# A minibinder for a DNA polymerase beta palm domain-containing protein

The target is a DNA polymerase beta palm domain-containing protein from Fusobacteriaceae.

Target sequence: MRFSYEFAMEEYKKVEKYLEKHGYSCEVSGSLRRKMEDVGDIDIVVGNQEVRLESKENLEEVEREILELVSKYDKVERRINHYEFLLKSGISIHMIPEISKHFNYTLWHSTGPKLHVKLIEKIYREKGMEIDVENTAEKKIYENIGLEYLEPEKRWKLKT

Starting binder: MDDDDDFMDFEEFMEFMREAMEYLREKGPFSPEFMRELFEELYEEWLEMAREYRRRRMRRLLLR

Modelled complex:
């Protein structure tokens, strides 16, 4: 089933608010972040807030805490699988838990599309480099190989 | 991550590749060998995506 961009973003904002109330930060990812006219679900990268307190560095623990929290969200109808939850509105959310230091990399990687990600990875390999996955701004993934940052909505077509 | 949103048919794949290679020629230099390898590698990835898409579509039809 397909949902409009506007409907999906409205549902995302509700989930975002719930997660932020409980001390997590999140960003929309996937096709919704690419601003596609309609989407099949909502991809969400979520992690601990970056505060003065030490962030957790164990992904399994972070994952467990986040997924348990989402399971208690009153707008969840049922859990579809380990990472996916059906909302009462009819759209599903796909949770992508992540530790603070990998958040930006996971956001970039999960935004896709897959062929764009593979293209960038191939360029890194050609230059004998590896993408720095720790504490790296998404823009630096592009700048480190001499490319200008591409907004998510441009990554499917590579042009403005 | 919804792979169905990322699926492209062959024509769309070729358009993506044409645009990617044009973009890289502007940002180069990249060797002709690199450009060939890029196409081959992304084509193989596209084939895998297409096979996975067909498997999911067939599974949905059989469950009806």
């Amino acid at each position: 089933m397909r949902f409009s961009y506007e409907f999906a973003m409205e549902e995302y904002k509700k989930v975002e608010k719930y997660l932020e109330k409980h001390g997590y930060s999140c960003e929309v990812s996937g096709s919704l972040r690419r601003k596609m006219e309609d989407v099949g679900d909502i991809d969400i990268v979520v992690g601990n807030q970056e505060v003065r307190l030490e962030s957790k560095e164990n992904l399994e623990e972070v994952e467990r805490e986040i997924l348990e929290l989402v399971s208690k969200y009153d707008k969840v109808e049922r859990r579809i699988n380990h990472y996916e939850f059906l909302l009462k509105s009819g759209i599903s959310i796909h949770m992508i838990p992540e530790i603070s230091k990998h958040f930006n990399y996971t956001l970039w990687h999960s935004t896709g599309p897959k062929l764009h990600v593979k293209l960038i990875e191939k360029i890194y390999r050609e230059k004998g480099m590896e993408i720095d996955v720790e504490n790296t701004a998404e823009k630096k993934i592009y700048e480190n190989i001499g490319l200008e940052y591409l907004e998510p909505e441009k990554r499917w077509k590579l042009k403005t | 991550m919804d792979d169905d949103d990322d699926f492209m048919d062959f024509e769309e794949f070729m358009e993506f590749m044409r645009e990617a290679m044009e973009y890289l020629r502007e940002k180069g230099p990249f060797s002709p060998e690199f450009m060939r390898e890029l196409f081959e590698e992304l084509y193989e990835e596209w084939l895998e995506m297409a096979r996975e898409y067909r498997r999911r579509r067939m599974r949905r039809l059989l469950l009806r």

All structures here, and all verdicts on whether binding strengthens, weakens or holds, are computed rather than measured.

## The surface around target L115

What does D3→Y + Y23→W + L42→Y do, when binder D3 grazes target K114, Y23 rests on target L147, and L42 meets target L115, K118 and L119?

The calculation strongly disfavors it, so the starting binder remains the parent sequence, the best design so far and the basis for the next variant. Y3 finds no steady partner, W23 reaches more nonpolar surface, and Y42 hydrogen-bonds to the target backbone but leaves target K118. The larger rings may crowd the interface.

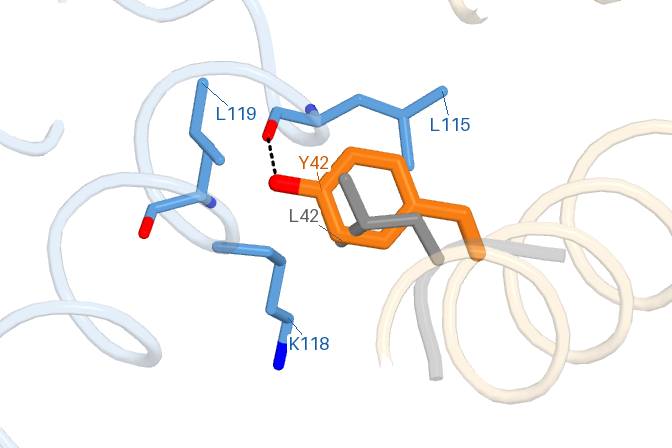
L42→Y beside target L115, K118 and L119, with the old side chain gray, the new one orange and target residues blue. Dashes in these pictures mark polar contacts in a single prediction; some don't hold up in repeat predictions, and the text doesn't count them.

Binder F13 touches target L115, while E22 and E37 form salt bridges with target K159 and K122. How does F13→Y + E22→L + E37→D fare?

This variant is disfavored. Y13 keeps the same partner, but L22 and D37 have no lasting contact, so the lost salt bridges are a plausible cost.

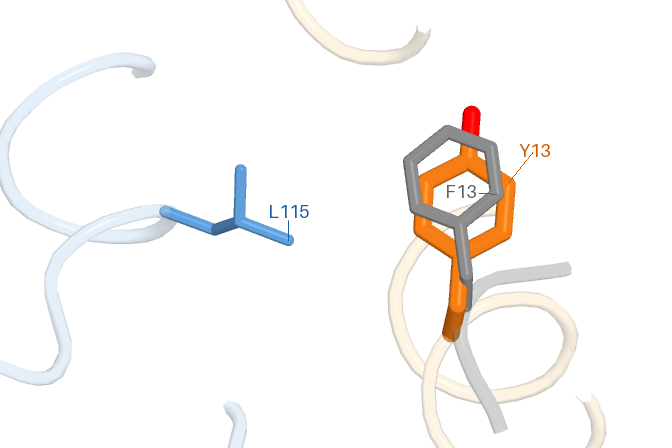
F13→Y beside target L115.

What about M1→Y + L42→M, where binder M1 lies against target S110 and L42 against target L115, K118 and L119?

The calculation disfavors the pair. Y1 adds target I96, and M42 trades target K118 for K122. Binder D6 and M8 both leave target W156, and binder D3 nears the acidic target D41 and D43. These shifts may explain the result, though neither substitution is isolated.

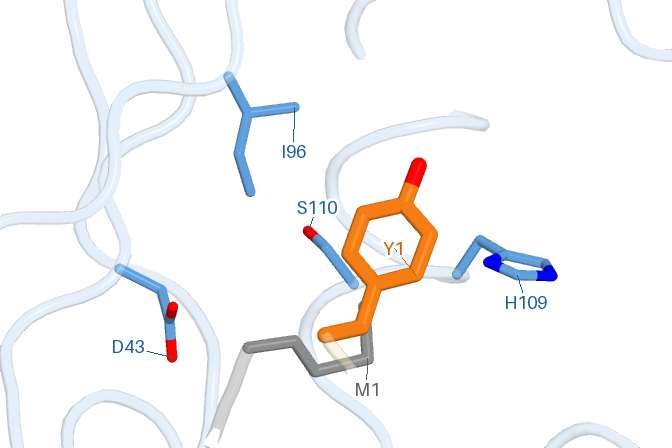
M1→Y with target D43, I96, H109 and S110.

Binder M8 covers target L115 and W156, and F34 spans target K122, I123 and E126. What follows from M8→W + F34→L?

It is strongly disfavored. W8 adds target P113, but L34 retains only target E126, and binder E37 loses its salt bridge. Leucine may be too small to replace the ring, or tryptophan too bulky for the loop.

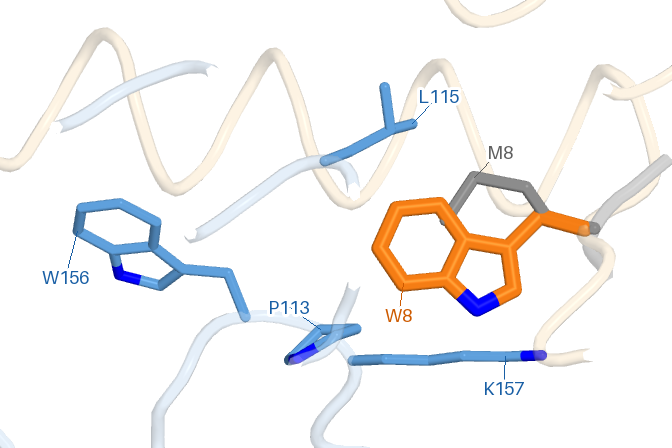
M8→W with target P113, L115, W156 and K157.

## The charged rim and the helical core

How does D2→N + E19→N + E37→R compare, given that binder D2 sits near target D41, E19 leans on target K159, and E37 pairs with target K122 close to target E126?

The calculation favors it, and all three substitutions enter the parent sequence. N2 makes a backbone hydrogen bond with target D41, N19 bonds to the backbone of target K157, and R37 forms a salt bridge with target E126. Relieving repulsion between acids probably helps, although the credit cannot be divided.

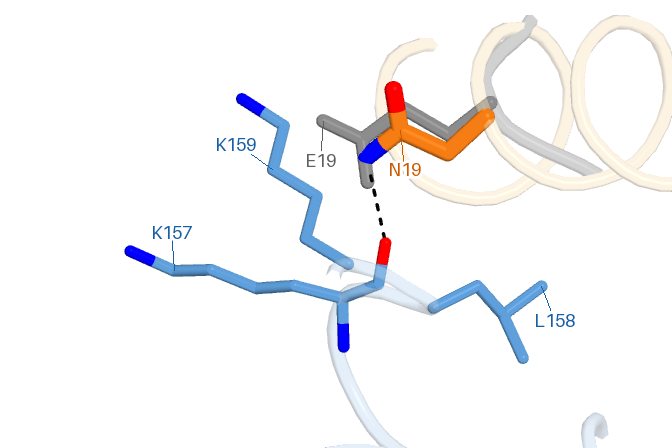
E19→N with target K157, L158 and K159.

Binder F16 now nestles among target L115, H116, L119 and L158, L38 meets target L119 and K122, and E45 touches target K118. What comes of F16→L + L38→Q + E45→F?

The variant is strongly disfavored. L16 gains target W156 but loses H116 and L119, Q38 keeps the same neighbors, and F45 adds target K114 and L115. A smaller side chain at 16 and a polar one at 38 may weaken the nonpolar core.

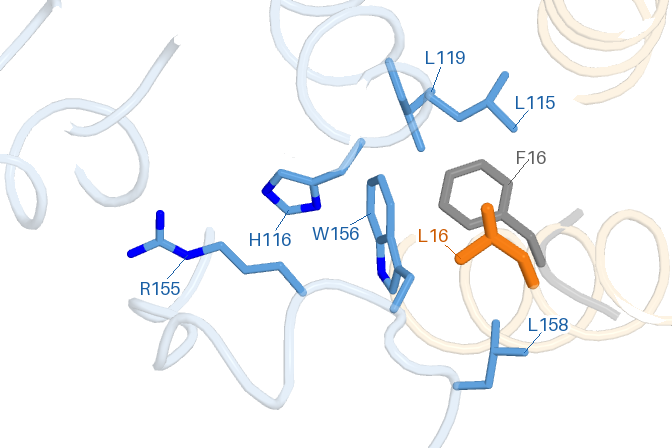
F16→L with target L115, H116, L119, W156 and L158.

Does N2→T + K27→N matter, with binder N2 against target G40 and D41, and K27 against target L147?

The calculation finds it about even, and the parent sequence is kept. T2 hydrogen-bonds to target D41 and N27 still touches target L147, so both seem to fill the old roles.

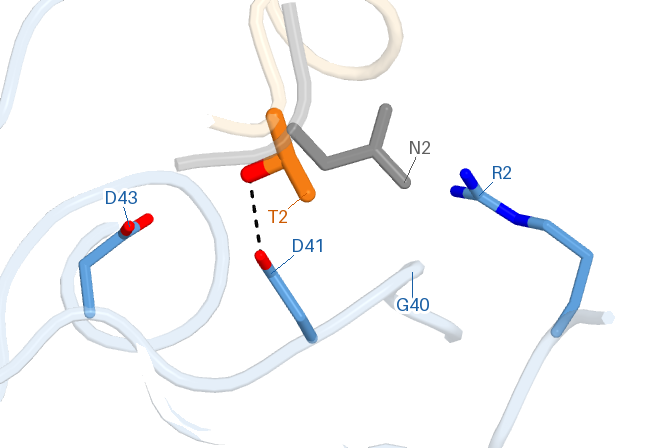
N2→T with target R2, G40, D41 and D43.

Binder M1 touches target H94 and S110 and makes backbone hydrogen bonds with target D41, D43 and H94, while L38 meets target L119 and K122. How is M1→L + L38→E judged?

It is disfavored. L1 has no stable contact. E38 forms salt bridges with target K122 and R125, but both it and binder L42 leave target L119. The new charge pairs apparently cannot repay these losses.

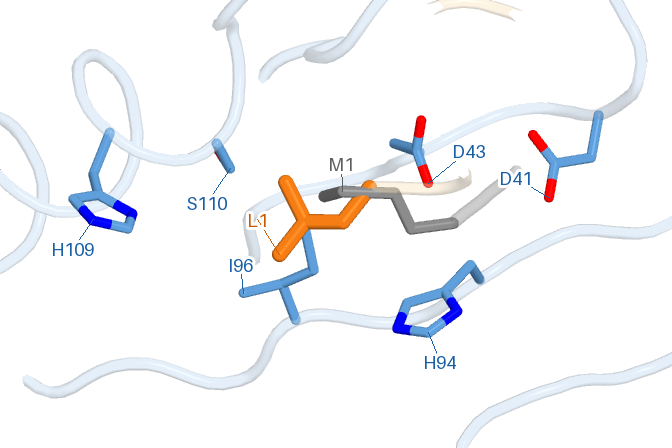
M1→L with target D41, D43, H94 and S110.

What happens with D6→Q + R37→K + E45→D, when binder D6 pairs with target R34, R37 pairs with target E126, and E45 rests on target K118?

The calculation disfavors this set. Q6 keeps a bond to the backbone of target K114 but loses the salt bridge, and K37 has no steady partner. D45 pairs with target K122, seemingly too little to compensate.

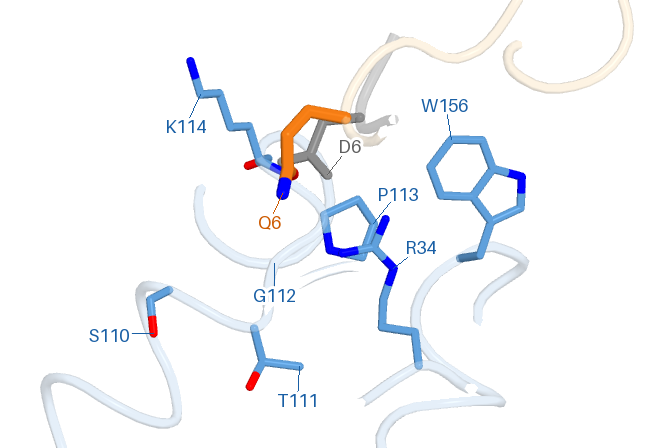
D6→Q with target R34, P113, K114 and W156.

Binder E12 only brushes target W156, whereas R37 and E41 bridge to target E126 and K122. Where does E12→N + R37→I + E41→L land?

It is disfavored against the parent sequence. N12 makes no lasting contact, I37 hardly reaches target E126, and L41 lies on target K122 and E126. Nonpolar side chains probably suit this charged patch less than complementary charges do.

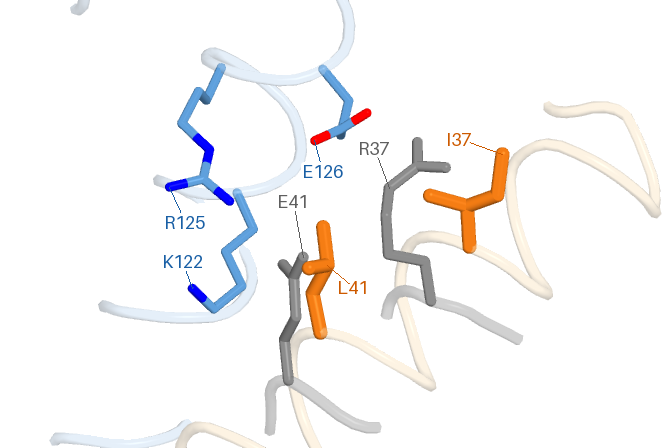
R37→I + E41→L with target K122, R125 and E126.

What is the effect of M1→Y + L42→V, with binder M1 bonded to target D41, D43 and H94, and L42 touching target K118, L119 and K122?

The pair is disfavored. Y1 reaches target K114 but keeps only the hydrogen bond with target H94, and V42 touches only target L119. Valine's short reach and a looser N-terminus could both contribute.

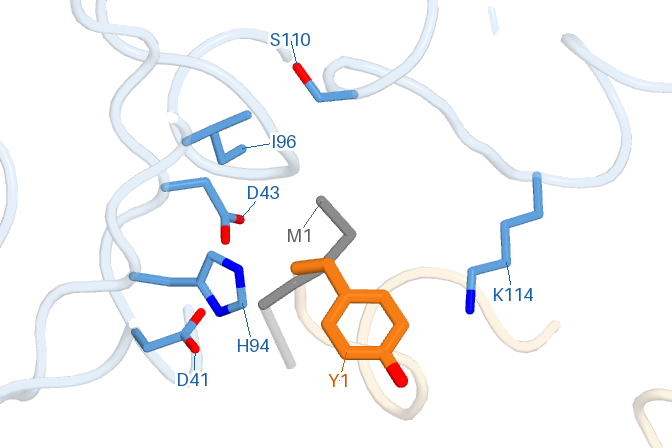
M1→Y with target D41, D43, H94 and K114.

## The N-terminal loop and the helix faces

Binder D5 pairs with target R2 and hydrogen-bonds with target S31, R34 and G40, while E41 pairs with target K122. How does D5→E + E41→N do?

The calculation disfavors it. E5 preserves most of those contacts but loses the bond with target R34, and N41 touches target K122 without a salt bridge. Either loss may be responsible.

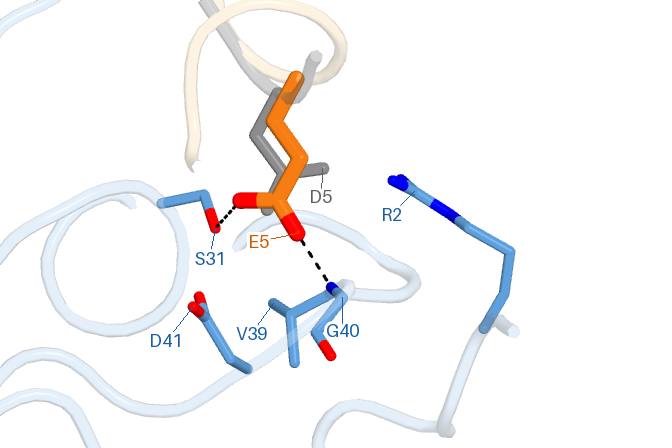
D5→E with target R2, S31, V39, G40 and D41.

And F7→I + M8→Q + L24→F, where binder F7 skims target W156, M8 covers target L115 and W156, and L24 meets target I123?

This variant is strongly disfavored. I7 and Q8 have no steady partners, while F24 adds target L119 and L147. Losing methionine's nonpolar contact may unsettle the loop, and the new ring may be too large for its space.

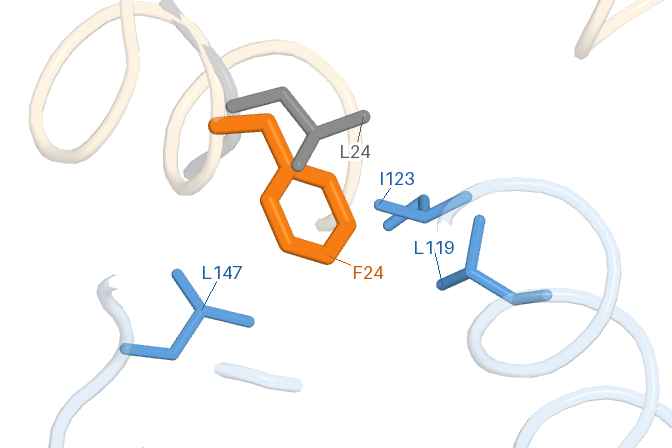
L24→F with target L119, I123 and L147.

Binder R37 and E41 pair with target E126 and K122, and M49 lies on target K114 and L115. What does R37→Y + E41→K + M49→K bring?

The calculation strongly disfavors it, and the binder shifts on the target. Y37 hydrogen-bonds to target E126, K41 loses contact, and K49 sits near target K118. Adding lysines opposite a lysine-rich helix likely causes repulsion.

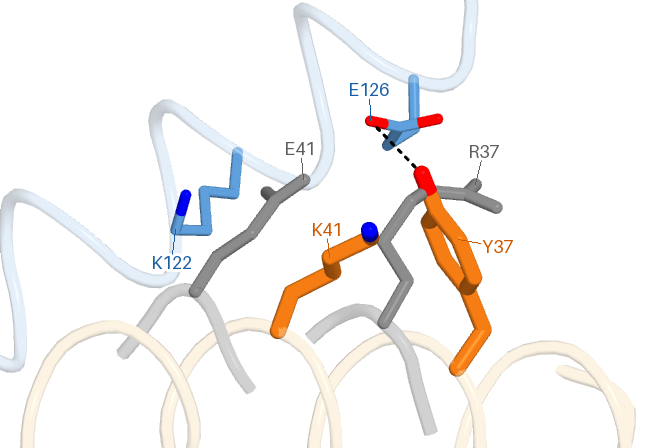
R37→Y + E41→K with target K122 and E126.

How does D5→E + F7→N + F16→Y turn out, given binder D5's network around target R2 and S31, F7's faint touch on target W156, and F16's seat among target L115, H116, L119 and L158?

It is disfavored. E5 lacks the salt bridge to target R2, and N7 stays marginal. Y16 bonds to the backbone of target H116 and trades target L119 for W156. Both the longer acid and the added hydroxyl may disturb a close fit.

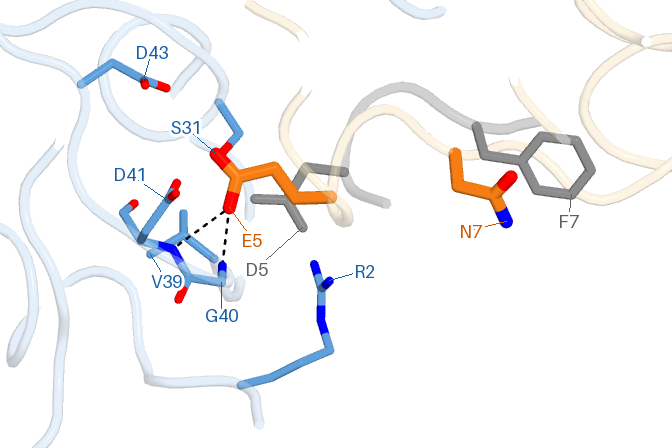
D5→E + F7→N with target R2, S31, V39, G40 and D41.

With binder L24 on target I123 and R37 paired to target E126, what is the verdict on L24→W + R37→H?

The pair is strongly disfavored. W24 spreads over target L119, I120, I123 and L147, while binder Y23 leaves target L147. H37 holds target E126 by a hydrogen bond in place of the salt bridge. Crowding at 24, the lost charge pair, or both may outweigh the added surface.

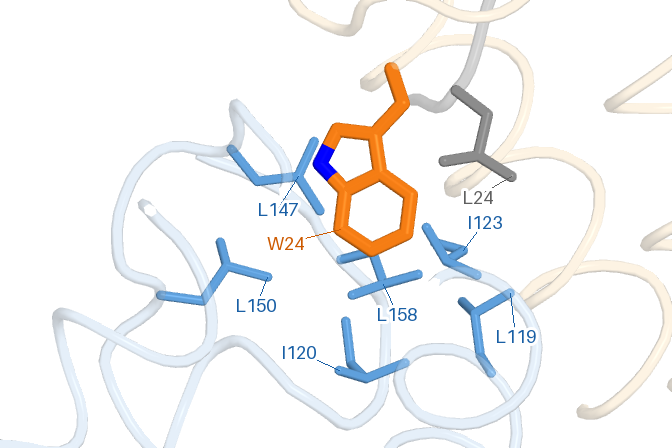
L24→W with target L119, I120, I123 and L147.

Binder D5 and D6 pair with target R2 and R34, and M8 rests on target L115 and W156. What results from D5→R + D6→L + M8→T?

The calculation disfavors it. R5 faces the like charge of target R2, and neither L6 nor T8 holds a contact. The loop appears to need its acids opposite these arginines.

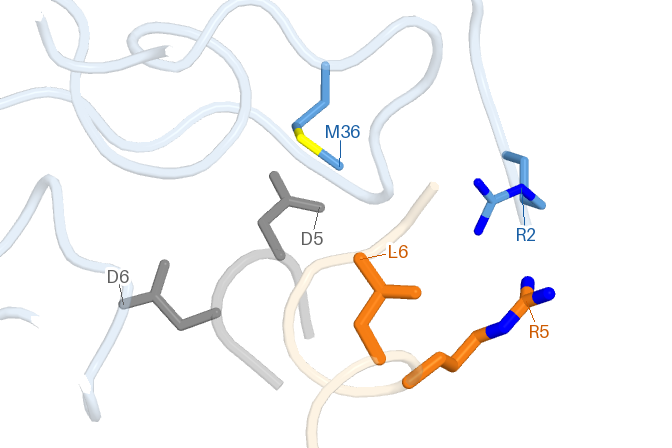
D5→R + D6→L near target R2 and M36, with the old binder overlaid on the new pose.

## Around target L119 and L147

Binder Y23 touches target L147 and bonds to the backbone of target E148, while L42 meets target K118, L119 and K122. How does Y23→E + L42→M fare?

It is favored by the calculation and becomes the parent sequence. M42 keeps leucine's partners and adds target L115, perhaps because its flexible chain follows the helix surface. E23 scarcely touches target L147, so its contacts explain no benefit. L42→M was disfavored earlier alongside M1→Y, which suggests that the accompanying changes matter.

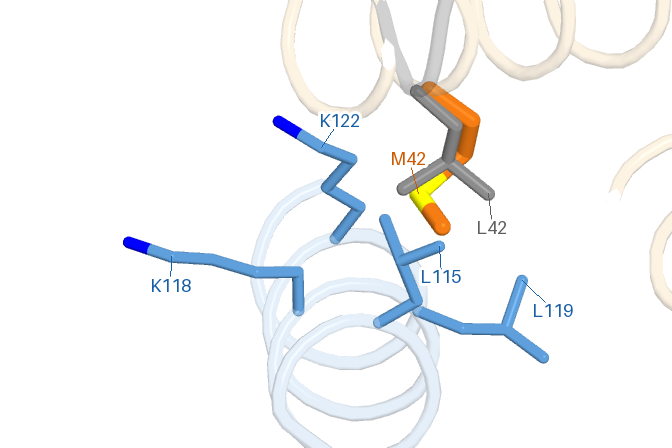
L42→M with target L115, K118, L119 and K122.

What does A20→M + E23→Y + F30→A do, when binder A20 touches target L119, E23 grazes target L147, and F30 covers target I123 and K127?

It is disfavored. M20 adds target L150 and Y23 regains its old contacts, but A30 has no steady partner and binder N19 loses its bond to target K157. Removing the ring at 30 or adding bulk along the first helix may be the cost.

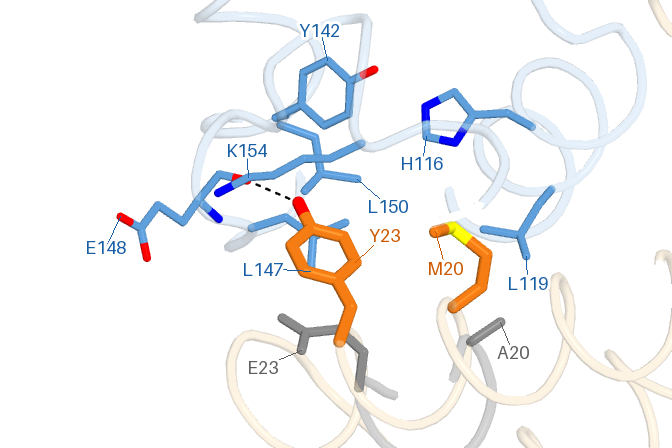
A20→M + E23→Y with target L119, L147, E148 and L150.

## The whole interface

The best design by predicted binding carries D2→N + E19→N + Y23→E + E37→R + L42→M: MNDDDDFMDFEEFMEFMRNAMEELREKGPFSPEFMRRLFEEMYEEWLEMAREYRRRRMRRLLLR

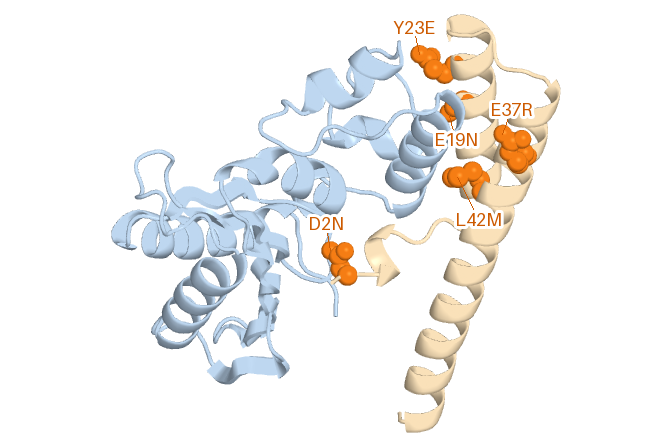
The final complex, with the target pale blue, the binder pale orange and side chains that differ from the start as orange spheres.

What does this target want from a binder? Every variant combines substitutions, so preferences at single positions are inferences. The predictions favor a nonpolar core in which binder M8, F13, F16, A20, L38, M42 and M49 cover target L115 and L119, while binder L24, F30 and F34 cover target I123.

Around that core they favor matched charges: aspartates at binder 5 and 6 for target R2 and R34, arginine at 37 for target E126, and glutamates at 41 and 45 for target K122. Methionine at binder 1 and small neutral polar residues at 2 and 19 suit the edges.

The predictions disfavor variants with large rings at binder 8, 24 or 42, smaller side chains at 16, 30 or 34, polar residues at 8 or 38, or lysines facing the target's lysine-rich helix. Extra contact is a poor guide when it comes at the expense of existing packing or salt bridges.